Side-chain preferences of a minibinder directed at a YigZ family protein

The target, a YigZ family protein from Peptoniphilaceae or possibly one domain of it: MMYYSMLGESTGEFIEKKSRFIGFIKRVETEEEALEFIDEKKSKYYDATHNTYAYIIGEKKNIQRYSDDGEPSGTAGVPMLEVLKKEDMTNVVTVVTRYFGGVLLGAGGLVRAYTKGVVEAINGGTKVLIKSMNRTKFTYDYTAHGAITNYLITNGYKVIEENYTDMVSVTIDVDPEDKKIFDDMNDMTSGSVEIKSLGEVILPTVDGKILYEV

The starting design, a 68-residue minibinder: MDDFERELADAIARFLAFAPGSDERFRRLAGDFRAEIDGMDDPDERREDEEFIEAVVRFYEEYVRERR

Co-folded model of the target and the binder:
């Protein structure tokens, strides 16, 4: 499993021809969560002229919905959805709230404003790659512990858990496409390392690095 | 016109061609674009908008032809 979305919720805003546009974007996992976010913004910004939205749900991006919320048809929701597609995102919802300022933008101006609203919301936060990682336990003799500890620090692995019994064990999250760590662990233990998968964990990444937030 | 603007024009045209009331939606959107262009002072910005509406019209006409 691997998809682009956001690190939680973010926002950005701008003014165009006296209209105030406030963009919001949030990672969600279900259509129900997307609708809850939309309802939240419609309730908070009940006095806005428009609260438009777009969302994409599913690993195959099979659920795609939008609304112009009273803007001319095709000028808000479709442009907003296209930004999400350009960013290769799914499991994401965006809302752009508009307070009309008394100066009309026309259809082209609206298309540009609504795409900018989504872009500003994205730029207000952190776009992430959500990946499945294999949580993996390595068990080895104490004689290898110094080398393995240095290896894990040098290569930026976070130790999730470690135990000291008759042997040492460490638990880390491994990218399923990364074969090198297994070869290196075998080399450092002269082939004696025991390796056990503890299952899948779904984690946000930026530039190939897992973001562990508490 | 860059690739994303072309994709926007295509997406808008597809929506206009296949949504209920397609001919009326197209005329309204085209009219709004023309009104915007008429109100623009910057010639480069005006040219860019003219290119965008031309792309929307071209894609729309292709989709209408395909419906037959």
């Amino acid at each position: 499993m691997m998809y682009y979305s956001m690190l939680g919720e973010s926002t950005g805003e701008f003014i165009e021809k006296k209209s105030r546009f406030i963009g919001f974007i949030k990672r969600v996992e279900t259509e129900e969560e997307a609708l809850e976010f939309i309802d939240e913004k419609k309730s908070k910004y009940y006095d806005a002229t428009h609260n438009t939205y777009a969302y994409i749900i599913g690993e195959k991006k099979n659920i795609q919905r939008y609304s112009d919320d009273g803007e001319p048809s095709g000028t808000a929701g479709v442009p907003m959805l296209e930004v999400l597609k350009k960013e290769d995102m799914t499991n994401v919802v965006t809302v752009v709230t508009r307070y009309f300022g008394g100066v009309l933008l026309g259809a082209g101006g609206l298309v540009r404003a609504y795409t900018k609203g989504v872009v500003e919301a994205i730029n207000g936060g952190t776009k992430v790659l959500i990946k499945s990682m294999n949580r993996t336990k390595f068990t080895y003799d104490y004689t290898a512990h110094g080398a393995i500890t240095n290896y894990l620090i040098t290569n930026g692995y976070k130790v999730i858990e470690e135990n000291y019994t008759d042997m040492v064990s460490v638990t880390i999250d491994v990218d399923p496409e990364d074969k090198k760590i297994f070869d290196d662990m075998n080399d450092m233990t002269s082939g004696s390392v025991e390796i056990k998968s503890l299952g899948e964990v779904i984690l946000p990444t930026v530039d190939g690095k897992i973001l562990y937030e508490v | 016109m860059d690739d994303f603007e072309r994709e926007l024009a295509d997406a808008i045209a597809r929506f206009l061609a296949f949504a209920p009331g397609s001919d009326e939606r197209f005329r309204r959107l085209a009219g709004d674009f023309r009104a915007e262009i008429d109100g623009m002072d910057d010639p480069d910005e005006r040219r860019e908008d003219e290119e965008f509406i031309e792309a929307v019209v071209r894609f729309y006409e292709e989709y209408v032809r395909e419906r037959r």

The site comprised helical target residues from Val78 to Lys86 and from Ala107 to Thr115, the loop around Ser73, and Tyr66 on a strand. The binder laid its first helix along Val78, Glu82 and Val111 and its second against Ala107 and Gly108, while its third reached Arg112. All structures and binding effects described here were predicted by computation, and none was measured.

The first candidate, Arg25→Asp/Phe52→Gly, made the modelled interaction much weaker. Arg25, in the binder's second helix, had grazed target Ser73, and Phe52, in the third, had grazed Val111. No reliable pose remained. Glycine in place of a large hydrophobic residue may have destabilized the helical bundle, but the two effects could not be separated.

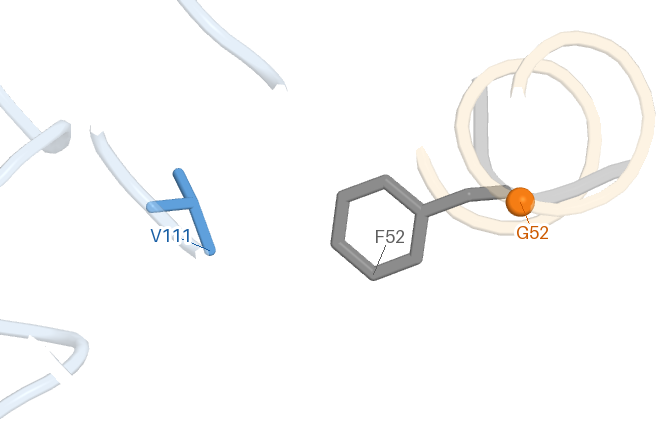
Phe52→Gly near target Val111, overlaid on the earlier pose, with the old side chain gray, the new one orange and target residues blue. These views use one predicted model apiece and draw its polar contacts as dashes; the text counts only contacts that most of the models share.

With Phe4→Lys/Leu29→Ile, the modelled interaction weakened. Phe4, early in the first helix, had rested on target Glu82, Val83 and Lys86, while Leu29, in the second, had lightly touched Thr75 and Ala107. The variant could not be placed with confidence. Lysine lacks a broad hydrophobic face and would bring positive charge near Lys86, which may have contributed.

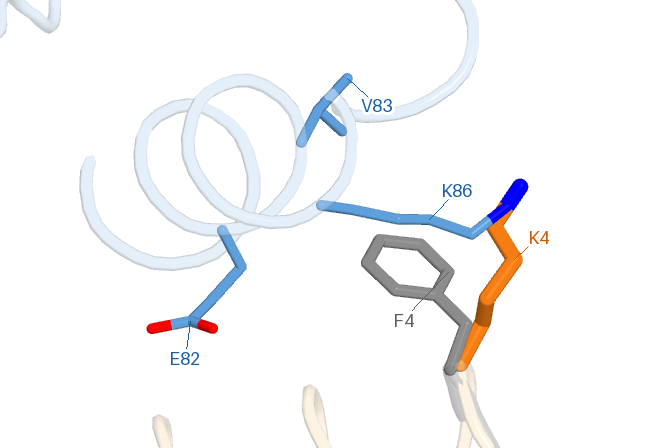
Phe4→Lys overlaid on the earlier pose, with target Glu82, Val83 and Lys86.

Phe4→Asn/Arg25→Ser also gave a weaker modelled interaction, again without a dependable pose. Short polar residues replaced both the ring on target Val83 and the long side chain that had reached Ser73, so either loss could have mattered.

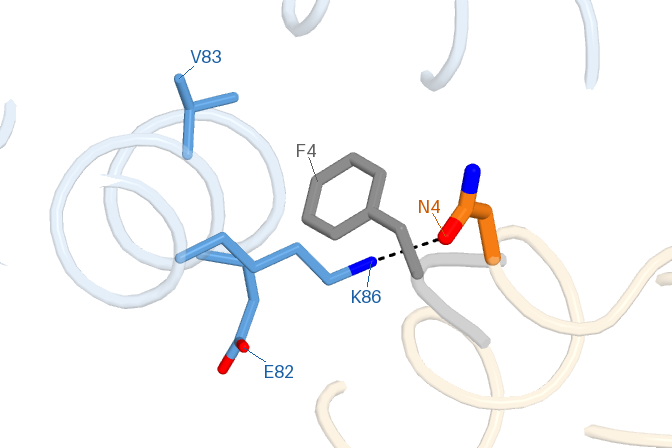
Phe4→Asn beside target Glu82, Val83 and Lys86.

Tried alone, Phe4→Val weakened the modelled interaction. Valine kept no steady hold on the target, and binder Leu8 lost its packing on Glu82 and Thr115. New contacts, including a salt bridge from binder Glu7 to Lys86, did not compensate. Since valine is hydrophobic too, the position appeared to need the size and reach of the ring.

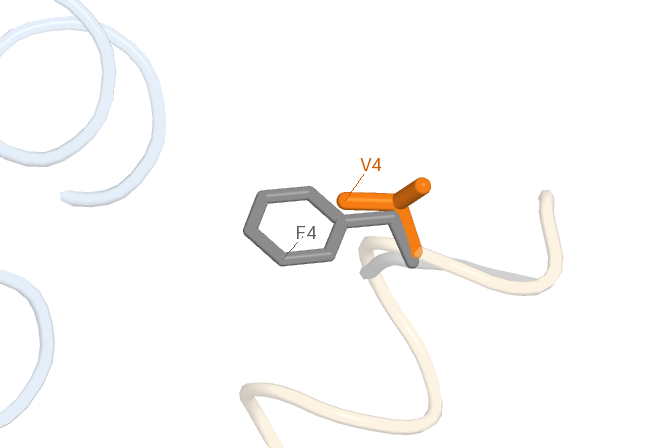
Phe4→Val, with the old binder overlaid on the new pose and no target residue near enough to be drawn.

Phe15→His/Asp49→Glu made the modelled interaction much stronger and became the best design so far. Phe15, in the first helix, had packed against target Tyr66, Ser73, Gly74 and Val78. Histidine retained most of that packing and added hydrogen bonds to Tyr66 and Ser73, while Glu49, in the third helix, preserved the salt bridge to Arg112. A ring with polar nitrogens plausibly suited a surface bordered by hydroxyl groups, although neither mutation was tested alone.

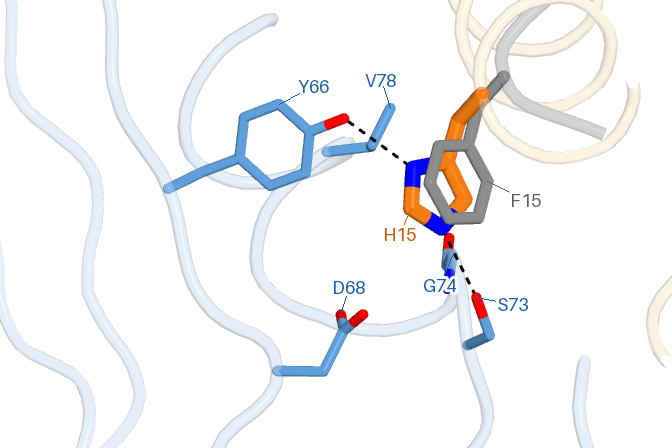
Phe15→His among target Tyr66, Asp68, Ser73, Gly74 and Val78.

The modelled interaction became much weaker with Leu8→Ala/Leu29→Ile. Leu8, in the first helix, had spanned target Pro79, Glu82 and Val111, whereas alanine reached only Val111. Ile29 packed on Ser73, but the pose shifted and binder Phe4 left Glu82 and Val83. Lost hydrophobic bulk at position 8 was a possible cause, as was the branched residue at 29.

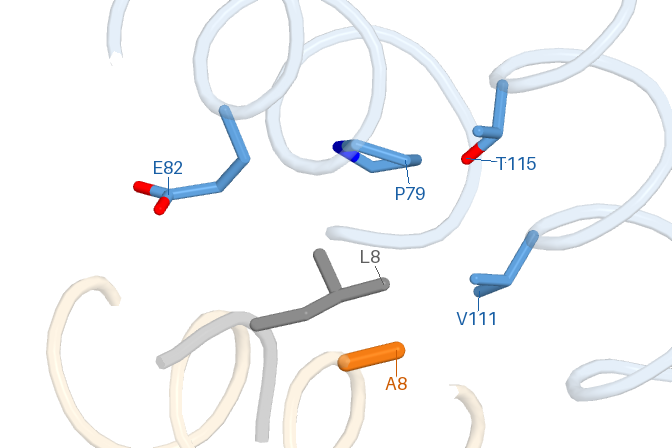
Leu8→Ala with target Pro79, Glu82, Val111 and Thr115.

Glu7→Ala strengthened the modelled interaction and was carried forward. The glutamate, in the binder's first helix, had lain close to target Glu82, whereas alanine only brushed that residue. The gain probably came from relieving repulsion between two negative charges.

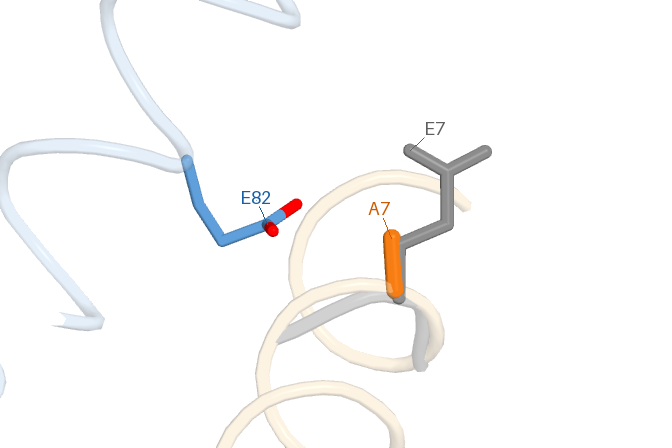
Glu7→Ala next to target Glu82.

One helical turn further along, Ala11→Val left the modelled interaction much weaker. Alanine had packed on target Glu82, and valine added Val78. However, binder Leu8 and His15 both lost Val78, and Phe4 lost Val83, despite new polar contacts elsewhere. The larger side chain seemed to wedge its neighbours away from the surface.

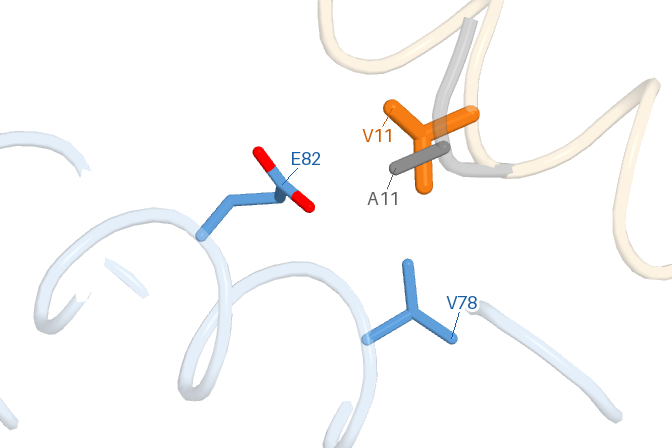
Ala11→Val against target Val78 and Glu82.

A weaker modelled interaction followed from Leu16→Thr. Leucine, late in the first helix, had just reached target Ser73. Threonine made no lasting contact, and binder Leu8 slipped off Val78. A shorter residue branched near the backbone may have supported this end of the helix less well.

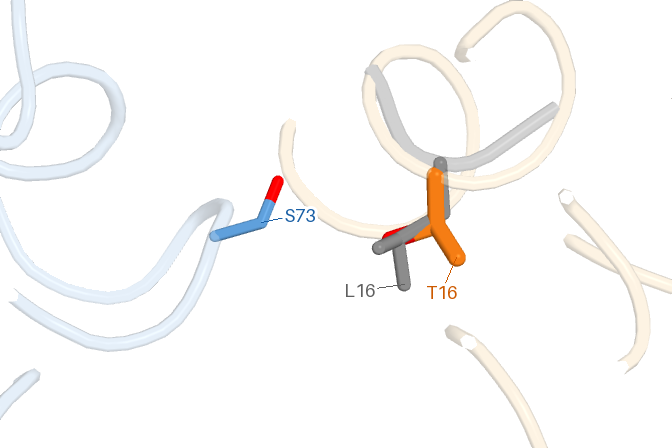
Leu16→Thr near target Ser73.

Ile12→Glu weakened the modelled interaction greatly. Isoleucine, on the binding face of the first helix, had packed on target Val111, and the variant had no trustworthy pose. Burying a charge against this nonpolar patch would probably be costly.

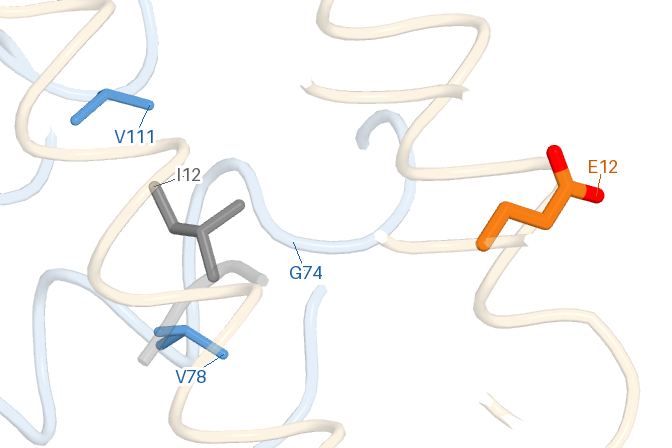
Ile12→Glu overlaid on the earlier pose, with target Gly74, Val78 and Val111.

For Leu16→Val/Met40→Phe, the modelled interaction was far weaker. Valine gave up the light contact with target Ser73, and Leu8 again lost Val78, echoing the threonine variant. At position 40, in a binder loop, phenylalanine skimmed Arg112 just as methionine had. These modest contact changes did not explain the size of the loss.

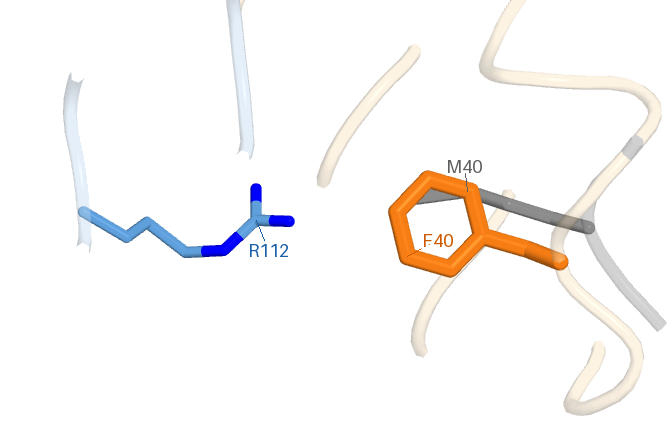
Met40→Phe near target Arg112.

Leu29→Glu produced a much weaker modelled interaction. Leucine had lain at the edge of target Ser73, Thr75 and Ala107, while glutamate grazed Pro72 and Ser73. Binder Arg25 lost a hydrogen bond to Ser73, Glu36 lost one to the Gly108 backbone, and Leu8 left Val78. Despite its light contacts, leucine may have helped seat the surrounding residues.

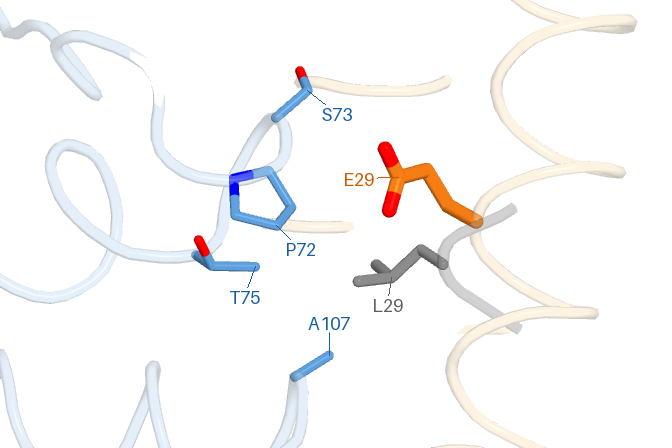
Leu29→Glu with target Pro72, Ser73, Thr75 and Ala107.

Combining Ala7→Tyr/Leu8→Met sharply weakened the modelled interaction. Tyr7 packed on target Glu82 and hydrogen-bonded to it, and Met8 kept the leucine's contacts except Val78. Yet the pose moved, taking binder Phe4 from Glu82, Val83 and Lys86 over to Val111 and Arg112. The added hydrogen bond apparently could not offset this displacement, which either mutation might have caused.

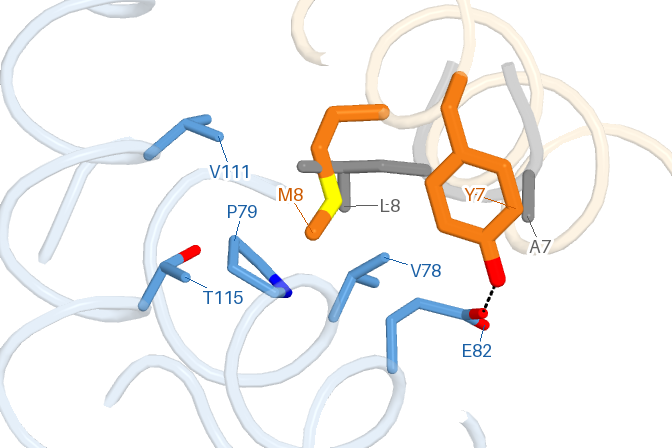
Ala7→Tyr/Leu8→Met with target Val78, Pro79, Glu82, Val111 and Thr115.

Glu5→Arg/Asp32→Ser yielded a stronger modelled interaction and became the best design so far. In the second helix, Asp32 had only skirted target Ala107, whereas serine hydrogen-bonded to its backbone. In the first, Glu5 had made no steady contact, and arginine merely brushed Arg112. Binder Leu16 also settled onto Ser73. A small hydroxyl fitting against the backbone offered the simplest explanation, though the share of each mutation remained unknown.

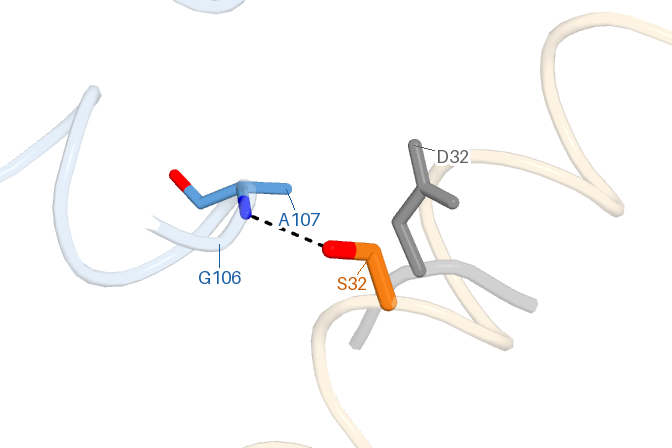
Asp32→Ser beside target Gly106 and Ala107.

Under Leu29→Arg/Phe52→Arg, the modelled interaction grew much weaker, and no credible pose emerged. Leu29 had bordered target Ser73, Thr75 and Ala107, but Phe52 had no steady target contact in this design. Replacing both hydrophobic residues with charged ones may have disturbed the binder's own packing as well as the interface.

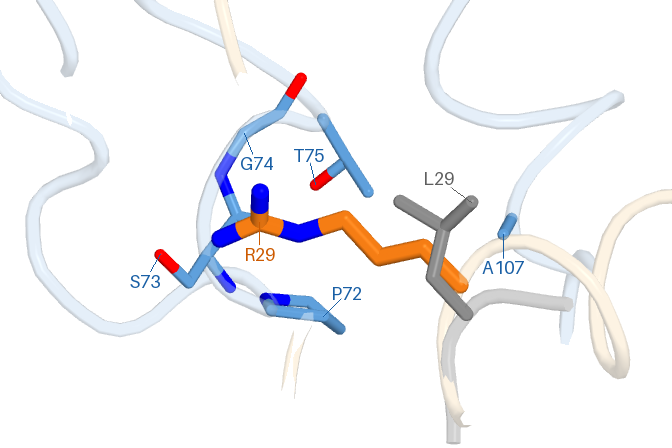
Leu29→Arg overlaid on the earlier pose, with target Pro72, Ser73, Gly74, Thr75 and Ala107.

Ala19→Gln left the modelled interaction essentially unchanged and was not retained. Alanine, in the loop after the first helix, had no regular target partner, and glutamine only grazed Ser73. The position was probably too peripheral for this change to matter.

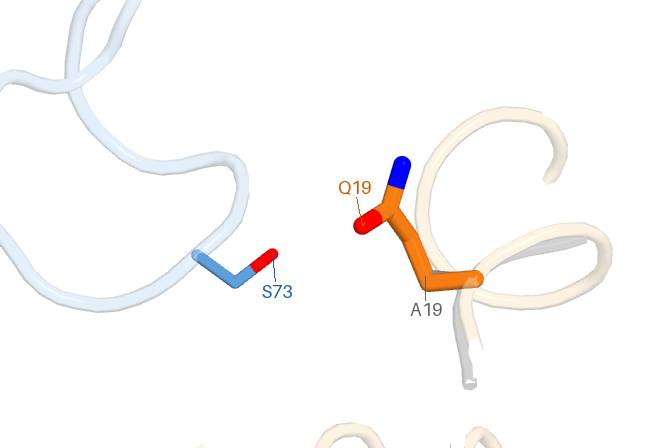
Ala19→Gln near target Ser73.

Ala11→Leu/Ile12→Lys resulted in a far weaker modelled interaction, with no convincing pose. Ala11 had fitted against target Glu82, and Ile12 against Val78 and Val111. Crowding at 11 and a buried charge at 12 were both plausible causes, in keeping with the earlier single mutations at these positions.

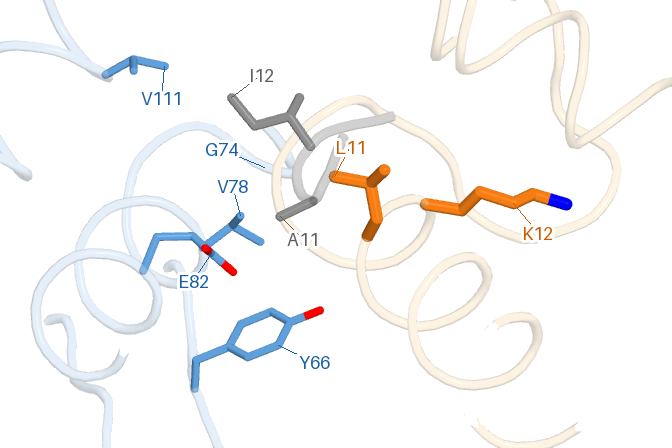
Ala11→Leu/Ile12→Lys overlaid on the earlier pose, with target Tyr66, Gly74, Val78, Glu82 and Val111.

Phe33→Asn weakened the modelled interaction by a large margin. The ring, in the second helix, had covered target Ala107 and Gly108. Asparagine kept Ala107 and hydrogen-bonded to the Gly108 backbone, but binder Glu36 lost its packing on Gly108 and Leu8 lost Val78. The flat surface left by glycine seemed better served by a broad ring than by an extra polar contact.

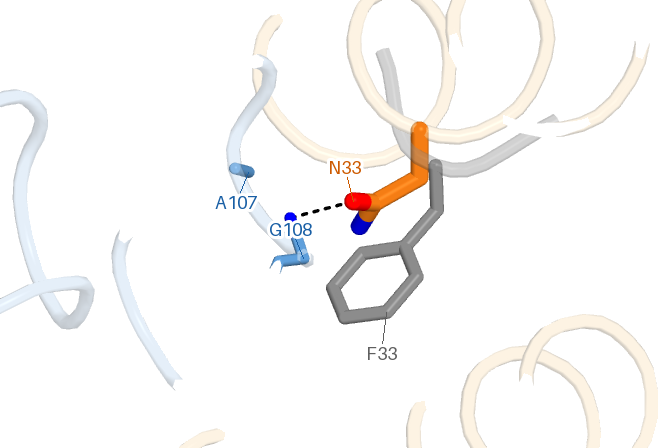
Phe33→Asn against target Ala107 and Gly108.

The best design overall carried Glu5→Arg/Glu7→Ala/Phe15→His/Asp32→Ser/Asp49→Glu. Its modelled interaction was much stronger than that of the starting design, and its interface was predicted with confidence.

Its sequence was: MDDFRRALADAIARHLAFAPGSDERFRRLAGSFRAEIDGMDDPDERREEEEFIEAVVRFYEEYVRERR

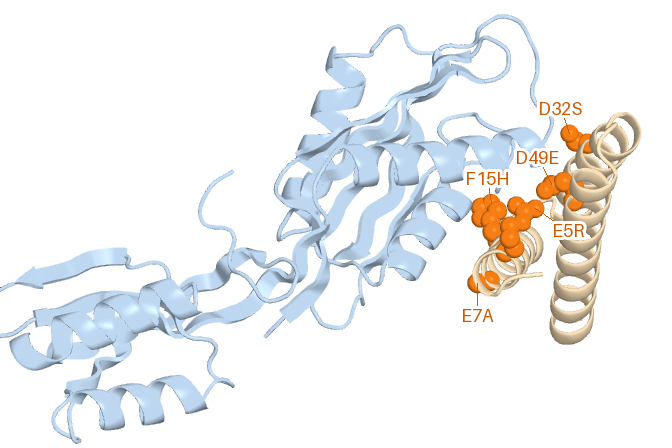
The final complex, with the target pale blue, the binder pale orange and side chains that differ from the start shown as orange spheres.

Taken together, the predictions favored a hydrophobic face on the binder's first helix: a large ring at 4 against target Val83 and Lys86, with Leu8 and Ile12 over Val78 and Val111. They favored alanine at 7 and 11 beside Glu82, and leucine at 16 and 29 near the Ser73 loop. On the second helix, they favored a broad ring at 33 over Ala107 and Gly108.

The favored design surrounded this packing with polar partners. His15 bonded to target Tyr66 and Ser73, and Ser32 to the Ala107 backbone, although each had arrived with a second mutation. Glu36, never varied, bonded to the backbone of Gly108 and Gly109 and joined Glu49 in pairing with Arg112. The predictions argued against an acid at 7, added bulk at 11, charge at 12 or 29, shorter branched residues at 16, and smaller residues at 4 or 33, even where the replacement gained a contact of its own.